A tyrosine on a loop is the only aromatic residue in the site we are looking at, on a DUF4926 domain-containing protein. Our binder is a 93-residue minibinder. The structures are computed models, and each verdict on whether binding rises, falls or holds is also a calculation, not a measurement.

Here is the target: MFQEHELAVLVHDLPEDGLAAGDVGTVVGVYSDHLAYEAEFMTTNGTTVAVKTLEADSIRPRSASEITHVREVALPPDDDRRPPVTAQ

And here is the starting binder: SMSPKEEKLAKFLEELADFFIKRILRSGRVTDEQLVSQAETLVKIIMKAAEELGISPADAIDMFLDYAKKNYPDVVFSEKMLEVFEKAKKALQ

Predicted starting complex, target first:
């Protein structure tokens, strides 16, 4: 069970987002039935890679016995990103 | 009037829709592939919540979309996102 601001570890790859199992995100939203969470994954310089709605079993807490590792991500170039939805 | 289970599902679906739409509007640019992936995950979550409460998953998808349309009338989902929701409803029938 996660609370806002806790760190969460992906248990699956999310290749569409450039994310991999073992990547660490921050919980930014908790839903009332605990079936899902919102998590933000950022580079060390604060660039957001993705904000994801995740099924609860797609993330796990860090273990106290884990060593922190880093992974370099490839982000899409900014000109390949598009606005998600426009108002009409 | 809705049953207690329907009210619980509606509250969850409203929270899910509120965050999804506000995040899309505020989070900047995303690719079409990311949007489709997010919609696919939303469908799975919606269906699981409905099934746990004994409510039709297809009805829950409609409840989510109806809430979004009523509360965010200026927001239009892309055709690719809508196809995800429609395909899921079709597969349930």
């Amino acid at each position: 069970m996660f609370q806002e601001h806790e760190l969460a570890v992906l248990v699956h790859d999310l290749p569409e987002d450039g994310l991999a199992a073992g990547d660490v995100g921050t919980v930014v939203g908790v839903y009332s039935d605990h079936l899902a969470y919102e998590a933000e994954f950022m580079t060390t310089n604060g660039t957001t890679v993705a904000v994801k709605t995740l099924e609860a079993d797609s993330i796990r807490p860090r273990s106290a016995s884990e060593i922190t590792h880093v992974r370099e991500v490839a982000l899409p170039p900014d000109d390949d990103r598009r606005p998600p939805v426009t108002a009409q | 009037s809705m049953s207690p289970k329907e009210e619980k599902l509606a509250k969850f679906l409203e929270e899910l829709a509120d965050f999804f739409i506000k995040r899309i509007l505020r989070s900047g640019r995303v690719t079409d592939e990311q949007l489709v992936s997010q919609a696919e995950t939303l469908v799975k979550i919606i269906m699981k919540a409905a099934e746990e409460l004994g409510i039709s998953p297809a009805d829950a998808i409609d409840m989510f979309l109806d809430y979004a349309k009523k509360n965010y009338p200026d927001v239009v989902f892309s055709e690719k996102m809508l196809e995800v929701f429609e395909k899921a409803k079709k597969a349930l029938q």

That tyrosine is the target's Tyr31, and the binder's first helix lies against it. The second helix meets the target's Glu16, Leu35 and Glu55, while binder loops reach the target's C-terminal tail. Each trial changes the working design, the best binder so far, and is compared with it.

## Trial 1: Positions 35 and 74

We begin with L35W/D74T. The binder's Leu35 touches Pro84 in the target's tail, and its Asp74 rests on the target's Ala87 and shares a backbone hydrogen bond with Gln88. Predicted binding is reduced, and we keep the starting design. The variant cannot be placed reliably on the target. Tryptophan may be too bulky here, but either change could be responsible.

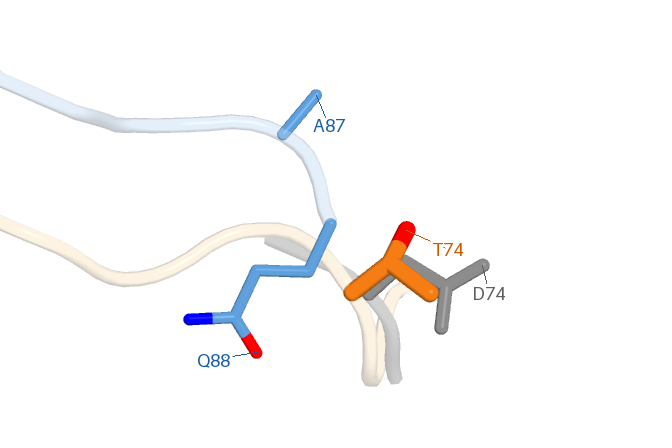
D74T beside target Ala87 and Gln88, with the old side chain gray, the new one orange and the target's residues blue. Only one of the repeated predictions is pictured each time, with dashes for its possible hydrogen bonds; the text follows the consensus of the predictions, so the two can differ.

## Trial 2: Position 49

A49S adds a hydroxyl to an alanine that only grazes the target's Leu35. Predicted binding is essentially unchanged, so the alanine stays. The serine hydrogen-bonds to the target's Asp33, but the binder's Ile24 and Val30 lose contacts with the tail. Gain and loss may simply cancel.

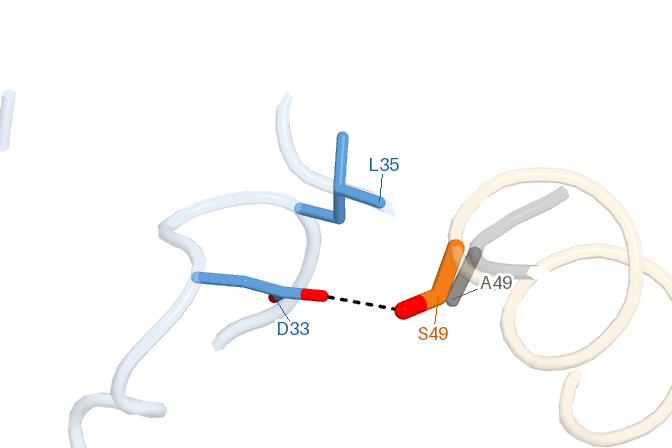
A49S with target Asp33 and Leu35.

## Trial 3: Position 16

L16E replaces a leucine that lies against the target's Tyr31. Computed binding goes down, and the change is dropped. No dependable pose emerges. A carboxylate is probably a poor substitute for a hydrophobic side chain against that ring, especially with the target's acidic Glu38 nearby.

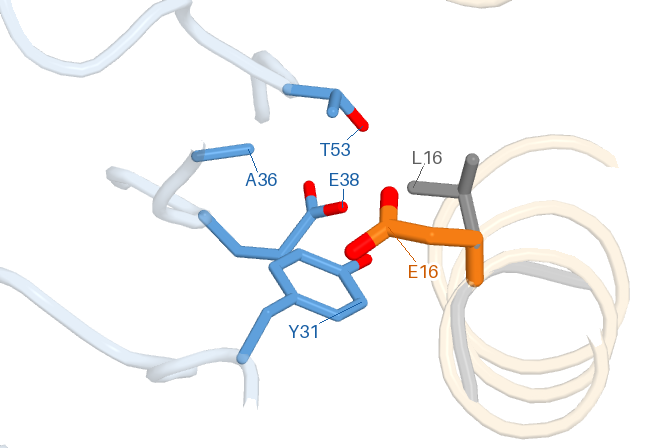
L16E, laid onto the earlier pose, with target Tyr31, Ala36, Glu38 and Thr53.

## Trial 4: Positions 24, 29 and 42

Now take I24L/R29T/L42Q. Ile24 touches the target's Pro84 and Val85, Arg29 lies along its Arg81 to Pro83, and Leu42 brushes its Thr53. The variant scores below the working design and is set aside. Its placement is uncertain, so the contacts offer no explanation, though a polar glutamine might disturb the helix's hydrophobic face.

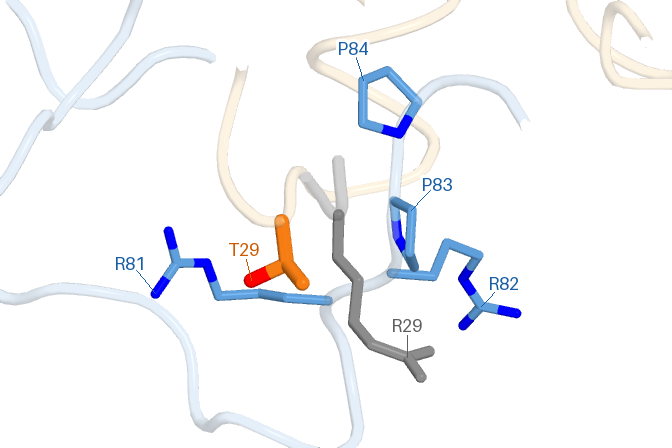
R29T with target residues Arg81 to Pro84.

## Trial 5: Positions 42 and 53

L42F/L53Y makes two leucines aromatic. Leu42 hardly reaches the target's Thr53, and Leu53 has no consistent partner. Predicted binding is improved, and this becomes the working design.

Phe42 now sits against Thr53. The binder's Tyr53 hydrogen-bonds to the target's Asp33 and leans on its Leu35, while the binder's Phe12 gains contact with that leucine and with Ala36. Tyrosine seems well suited here, offering a hydroxyl to the acid and a ring to the leucine, but the two changes share the credit.

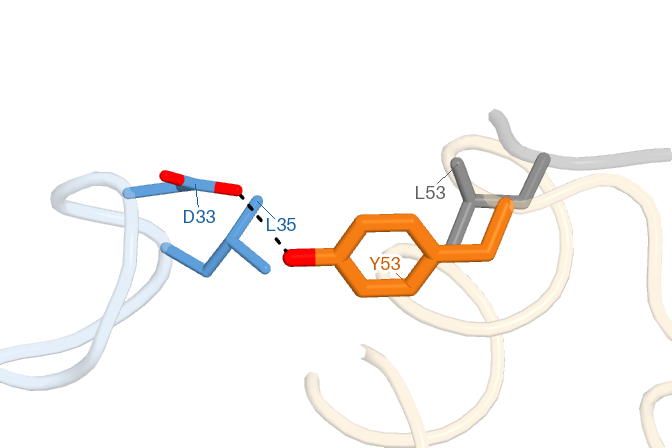
L53Y with target Asp33 and Leu35.

## Trial 6: Positions 30, 33 and 37

Next comes V30F/E33K/S37A. Val30 makes a backbone hydrogen bond with the target's Arg82 and touches its Pro84, while Glu33 and Ser37 both lie against its Glu16. The combination is predicted to boost binding, and we carry it forward.

The pose shifts, with Phe30 moving onto the target's Thr48, Ala50 and Val51. Ala37 stays against Glu16, and Lys33 only skims it. Removing a negative charge beside that glutamate plausibly helps, although no change is isolated.

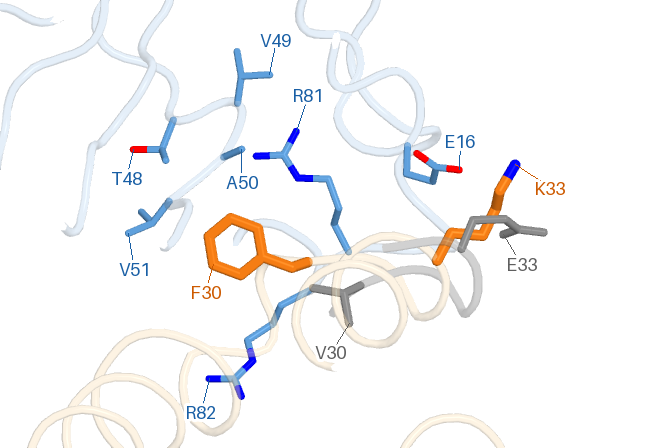
V30F and E33K with target Glu16, Thr48 to Val51, Arg81 and Arg82.

## Trial 7: Positions 27, 44 and 45

In S27N/K44I/I45M, Ser27 has no regular partner, Lys44 lightly touches the target's Glu55, and Ile45 nestles against its Ala36, Thr53 and Glu55. Computed binding goes down sharply, and none of these is kept. The model finds no convincing pose. Losing a positive charge near Glu55, or swapping a branched side chain for a flexible one, could each contribute.

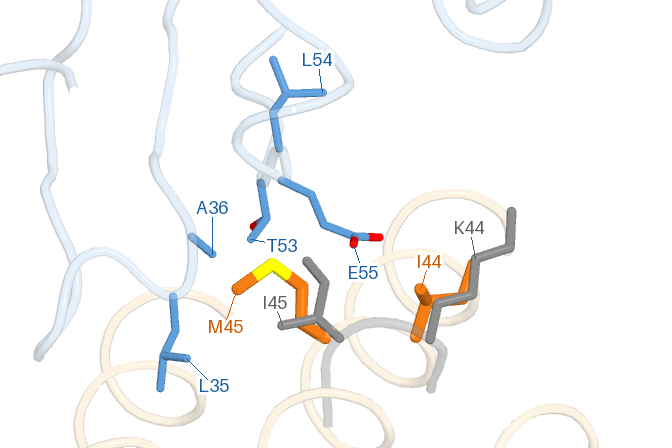
I45M and K44I, laid onto the earlier pose, with target Leu35, Ala36 and Thr53 to Glu55.

## Trial 8: Position 52

E52K reverses the charge of a residue that just reaches the target's Leu35. This variant scores above the working design and replaces it.

Lys52 lies against the target's Asp33 and Leu35, and the pose shifts again. The binder's Arg23 gains a salt bridge to the target's Glu38 and a hydrogen bond to its Thr53, while Phe30 returns to the tail. This single change earns the credit, probably because lysine suits the acidic surroundings better than glutamate does.

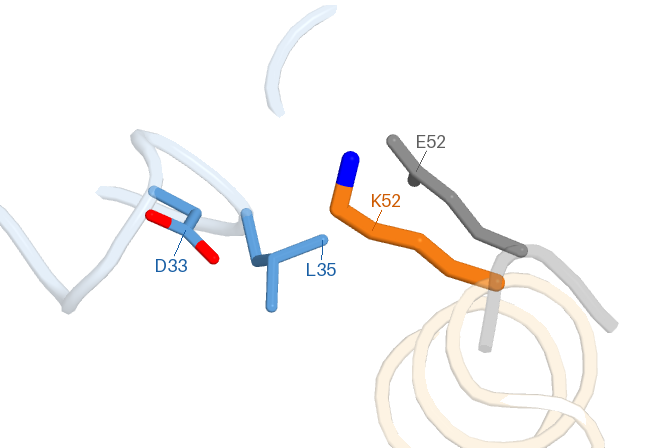
E52K with target Asp33 and Leu35.

## Trial 9: Positions 30 and 42

F30V/F42L restores two starting residues. Phe30 touches the target's Pro84 and bonds through its backbone to Arg82, and Phe42 rests on the target's Thr53. Predicted binding is reduced, so both phenylalanines remain for now. Val30 keeps the same tail contacts, but Leu42 loses steady contact with Thr53, which may account for the drop in this setting.

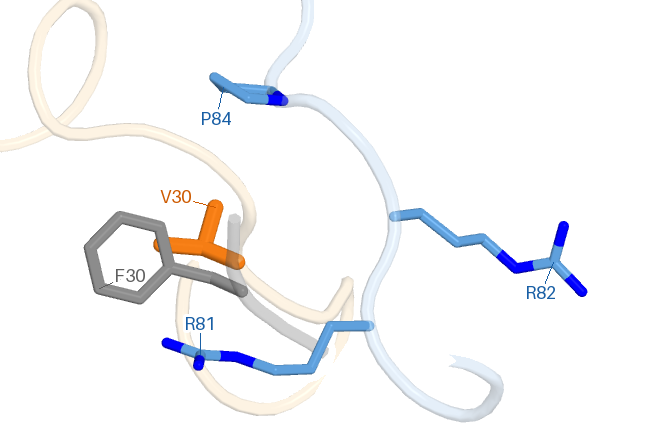
F30V with target Arg81, Arg82 and Pro84.

## Trial 10: Positions 19 and 23

Consider F19V/R23K. Phe19 lies against the target's Tyr31. Arg23 forms a salt bridge with the target's Glu38 and hydrogen-bonds to its Thr53 and the backbone of Val51. The pair is predicted to diminish binding greatly, and we leave it behind.

Val19 still reaches Tyr31, but Lys23 keeps only the salt bridge, and tail contacts go as the pose shifts. The lost hydrogen bonds may matter, though this need not condemn either residue in other surroundings.

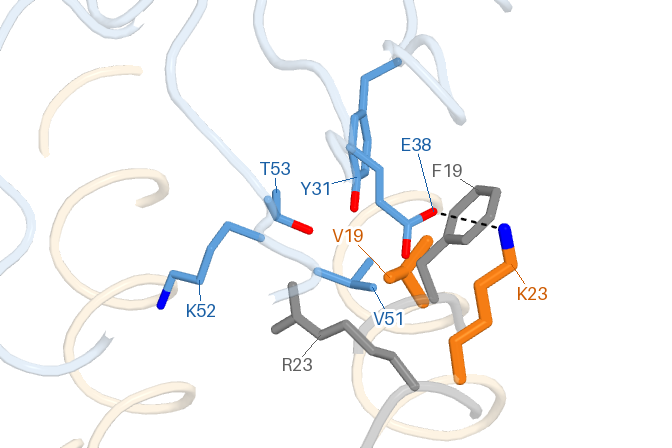
R23K and F19V with target Tyr31, Glu38 and Val51 to Thr53.

## Trial 11: Positions 15, 23 and 42

E15I/R23L/F42A touches both helices. Glu15 lies on the target's Tyr31 and hydrogen-bonds to its Ser32, Arg23 engages its Glu38, Val51 and Thr53, and Phe42 also meets Thr53. The variant scores far below the working design and is discarded. There is no trustworthy pose to inspect. Isoleucine and leucine side chains cannot make those polar bonds, and alanine may leave a cavity, so several causes are possible.

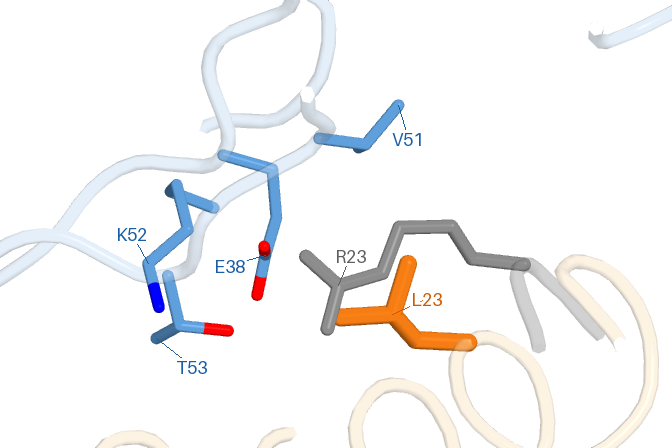
R23L with target Glu38 and Val51 to Thr53.

## Trial 12: Positions 19, 30 and 42

F19V/F30V/F42L shrinks three phenylalanines, which touch the target's Tyr31, tail and Thr53 respectively. Computed binding goes up, and we have a new working design.

Val19 contacts the target's Glu38 as well as Tyr31, Val30 preserves the tail contacts, and Leu42 grazes Thr53. The only difference from trial 9 is F19V, so valine makes the difference in this background. Perhaps it lets the helix settle more comfortably, but trial 10 warns that any benefit depends on its neighbors.

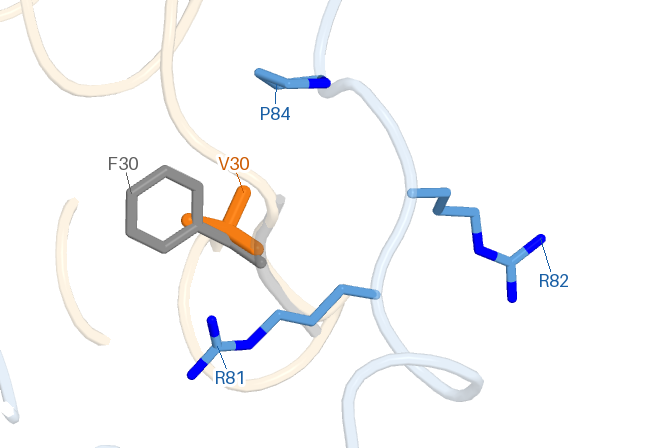
F30V beside Arg81, Arg82 and Pro84 of the target.

## Trial 13: Positions 32 and 37

With D32S/A37M, we alter an aspartate that forms a salt bridge to the target's Arg82 and an alanine lying against its Glu16. Predicted binding is reduced, and the working design stands.

Ser32 finds no lasting partner, and other tail contacts fall away. Met37 still touches Glu16, which gains a salt bridge from the binder's Lys33. The looser tail or the bulkier methionine could be the cause, and we cannot separate them.

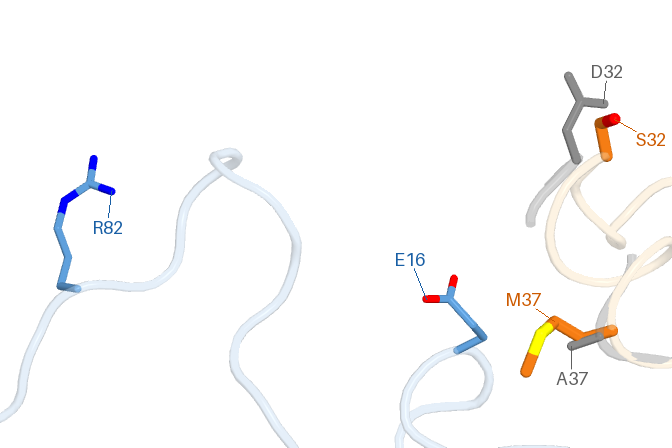
A37M and D32S with target Glu16 and Arg82.

## Trial 14: Positions 23 and 44

R23W/K44S replaces Arg23, which pairs with the target's Glu38 and touches its Val51, and Lys44, which lies against its Glu55. Computed binding goes down steeply, so we keep both basic residues.

Trp23 hydrogen-bonds to the backbone of Val51, and Ser44 to Glu55, but the salt bridge is gone. New hydrogen bonds apparently do not make up for removing two positive charges from an acidic site.

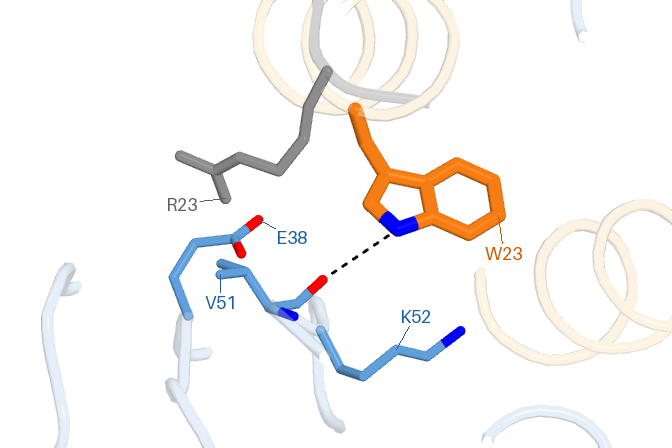
R23W with target Glu38, Val51 and Lys52.

## Trial 15: Positions 11 and 25

K11R/L25A involves two residues at the fringe: Lys11 brushes the target's Ser32, and Leu25 its Val85. Predicted binding is about unchanged, and the pair is not adopted. Arg11 has no steady contact, and Ala25 still grazes Val85. Neither position seems to contribute much.

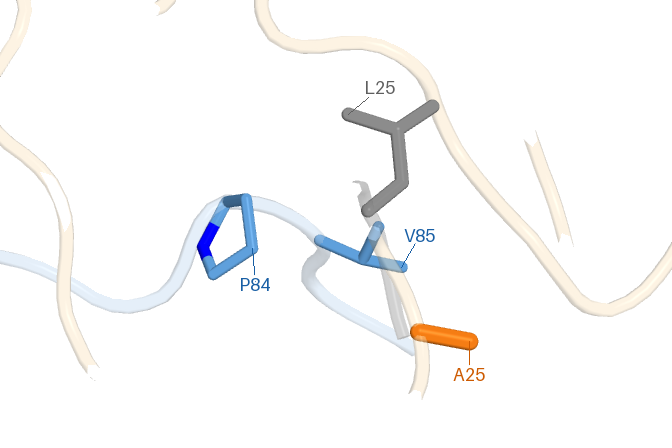
L25A with target Pro84 and Val85.

## Trial 16: Position 30

V30Q puts a polar side chain where valine touches the target's Pro84 and bonds through its backbone to Arg82. It is predicted to diminish binding, and valine stays.

Gln30 makes only glancing contact with the target's Asp17, and the binder's Asp32 loses its salt bridge to Arg82. Valine and phenylalanine can both sit against the proline, which suggests a preference for a hydrophobic residue here.

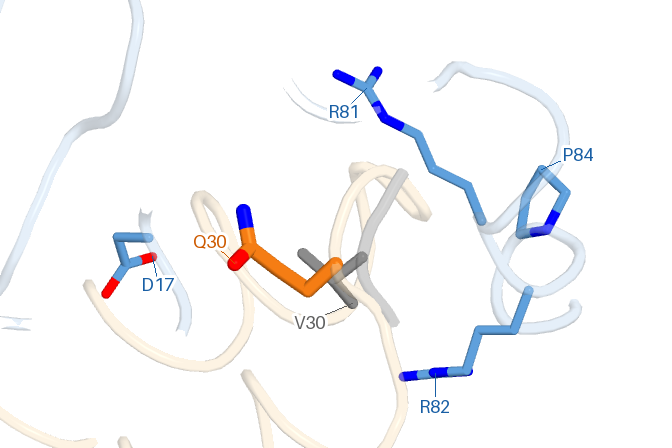
V30Q with target Asp17, Arg81, Arg82 and Pro84.

## Trial 17: Positions 23 and 32

R23K/D32E keeps both charges but alters their reach. Arg23 pairs with the target's Glu38 and touches its Val51, and Asp32 pairs with its Arg82. The variant scores above the working design and takes its place.

Lys23 retains the salt bridge and hydrogen-bonds to the target's Thr53 and Val51 backbone. The binder's Gln38 and Leu42 also close in on Thr53, while Glu32 and its neighbors release the tail. Closer contact with the target's strand may outweigh that loss. Unlike in trial 10, lysine makes its hydrogen bonds, but positions 30, 32 and 42 all differ too.

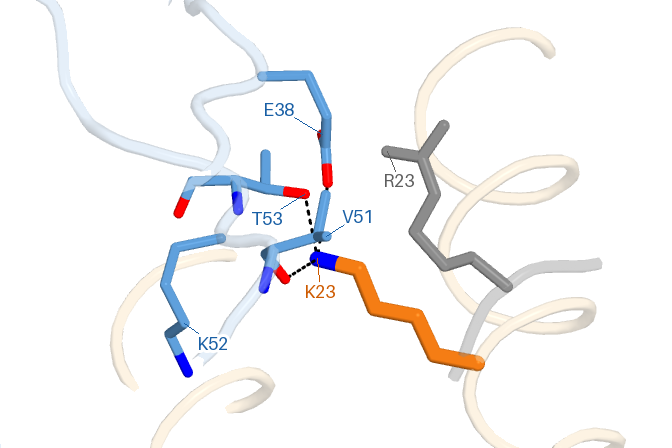
R23K with target Glu38 and Val51 to Thr53.

## Trial 18: Positions 16 and 53

In L16D/Y53F, Leu16 starts against the target's Tyr31, while Tyr53 hydrogen-bonds to its Asp33 and touches its Leu35. Predicted binding is greatly reduced, and the variant is rejected.

The binder adopts a different pose. Asp16 touches Tyr31 and hydrogen-bonds to the target's Ser32, while Phe53, lacking the hydroxyl, has no stable partner. Both changes may hurt, and the result agrees with trial 3 in disfavoring an acid at position 16.

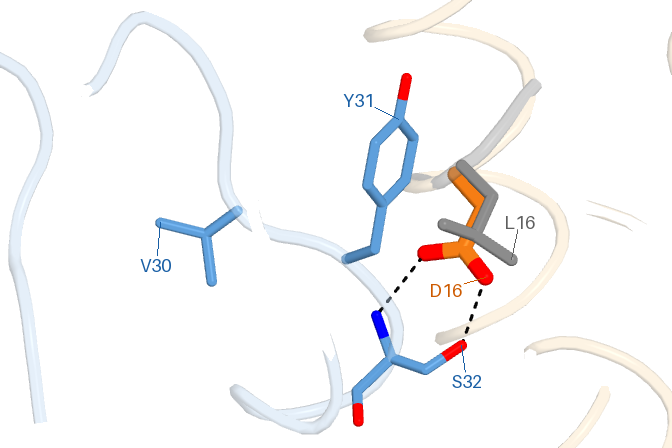
L16D with target Val30, Tyr31 and Ser32, the old binder laid onto the new pose.

## The design and its site

The best design comes from trial 17. It carries F19V/R23K/D32E/E33K/S37A/E52K/L53Y and, with a confidently modelled interface, is predicted to bind far better than the start.

Its sequence is: SMSPKEEKLAKFLEELADVFIKKILRSGRVTEKQLVAQAETLVKIIMKAAEKYGISPADAIDMFLDYAKKNYPDVVFSEKMLEVFEKAKKALQ

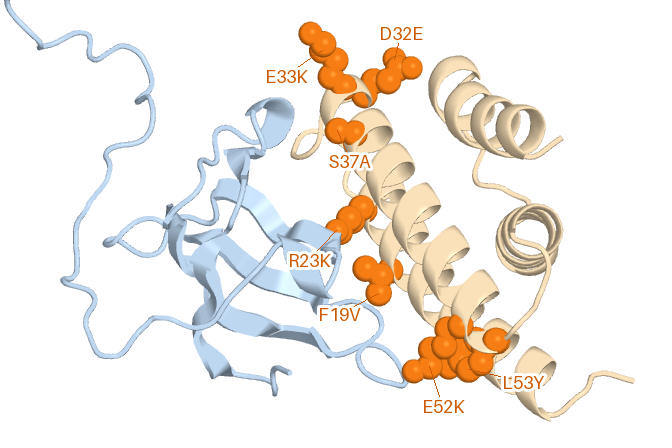
The final complex, with the target pale blue, the binder pale orange and the side chains that differ from the start as orange spheres.

So what does this target want? The predictions favor hydrophobic cover for its Tyr31, supplied by the binder's Phe12, Leu16 and Val19, with Glu15 hydrogen-bonding to the target's Ser32 alongside. At binder position 23 they favor a basic residue that pairs with the target's Glu38 and hydrogen-bonds to its strand at Val51 and Thr53. Whether lysine or arginine does better appears to depend on the other residues.

On the second helix, the favored design sets Gln38 and Leu42 against the target's Thr53, and Ile45 against its Ala36 and Glu55. Lys52 and Tyr53 cover the target's Leu35, with the tyrosine bonding to its Asp33. Lysines also face the other acidic patches: Lys33, along with Gln34 and Ala37, at the target's Glu16, and Lys44 and Lys48 at its Glu55, with Lys48 also pairing with Asp57.

The predictions argue against an acid at binder position 16 or 52, glutamine at 30, and combinations that strip the charge from 23 or 44. Contacts with the target's tail can be given up when the helices fit well, and an extra hydrogen bond is no guarantee of better predicted binding.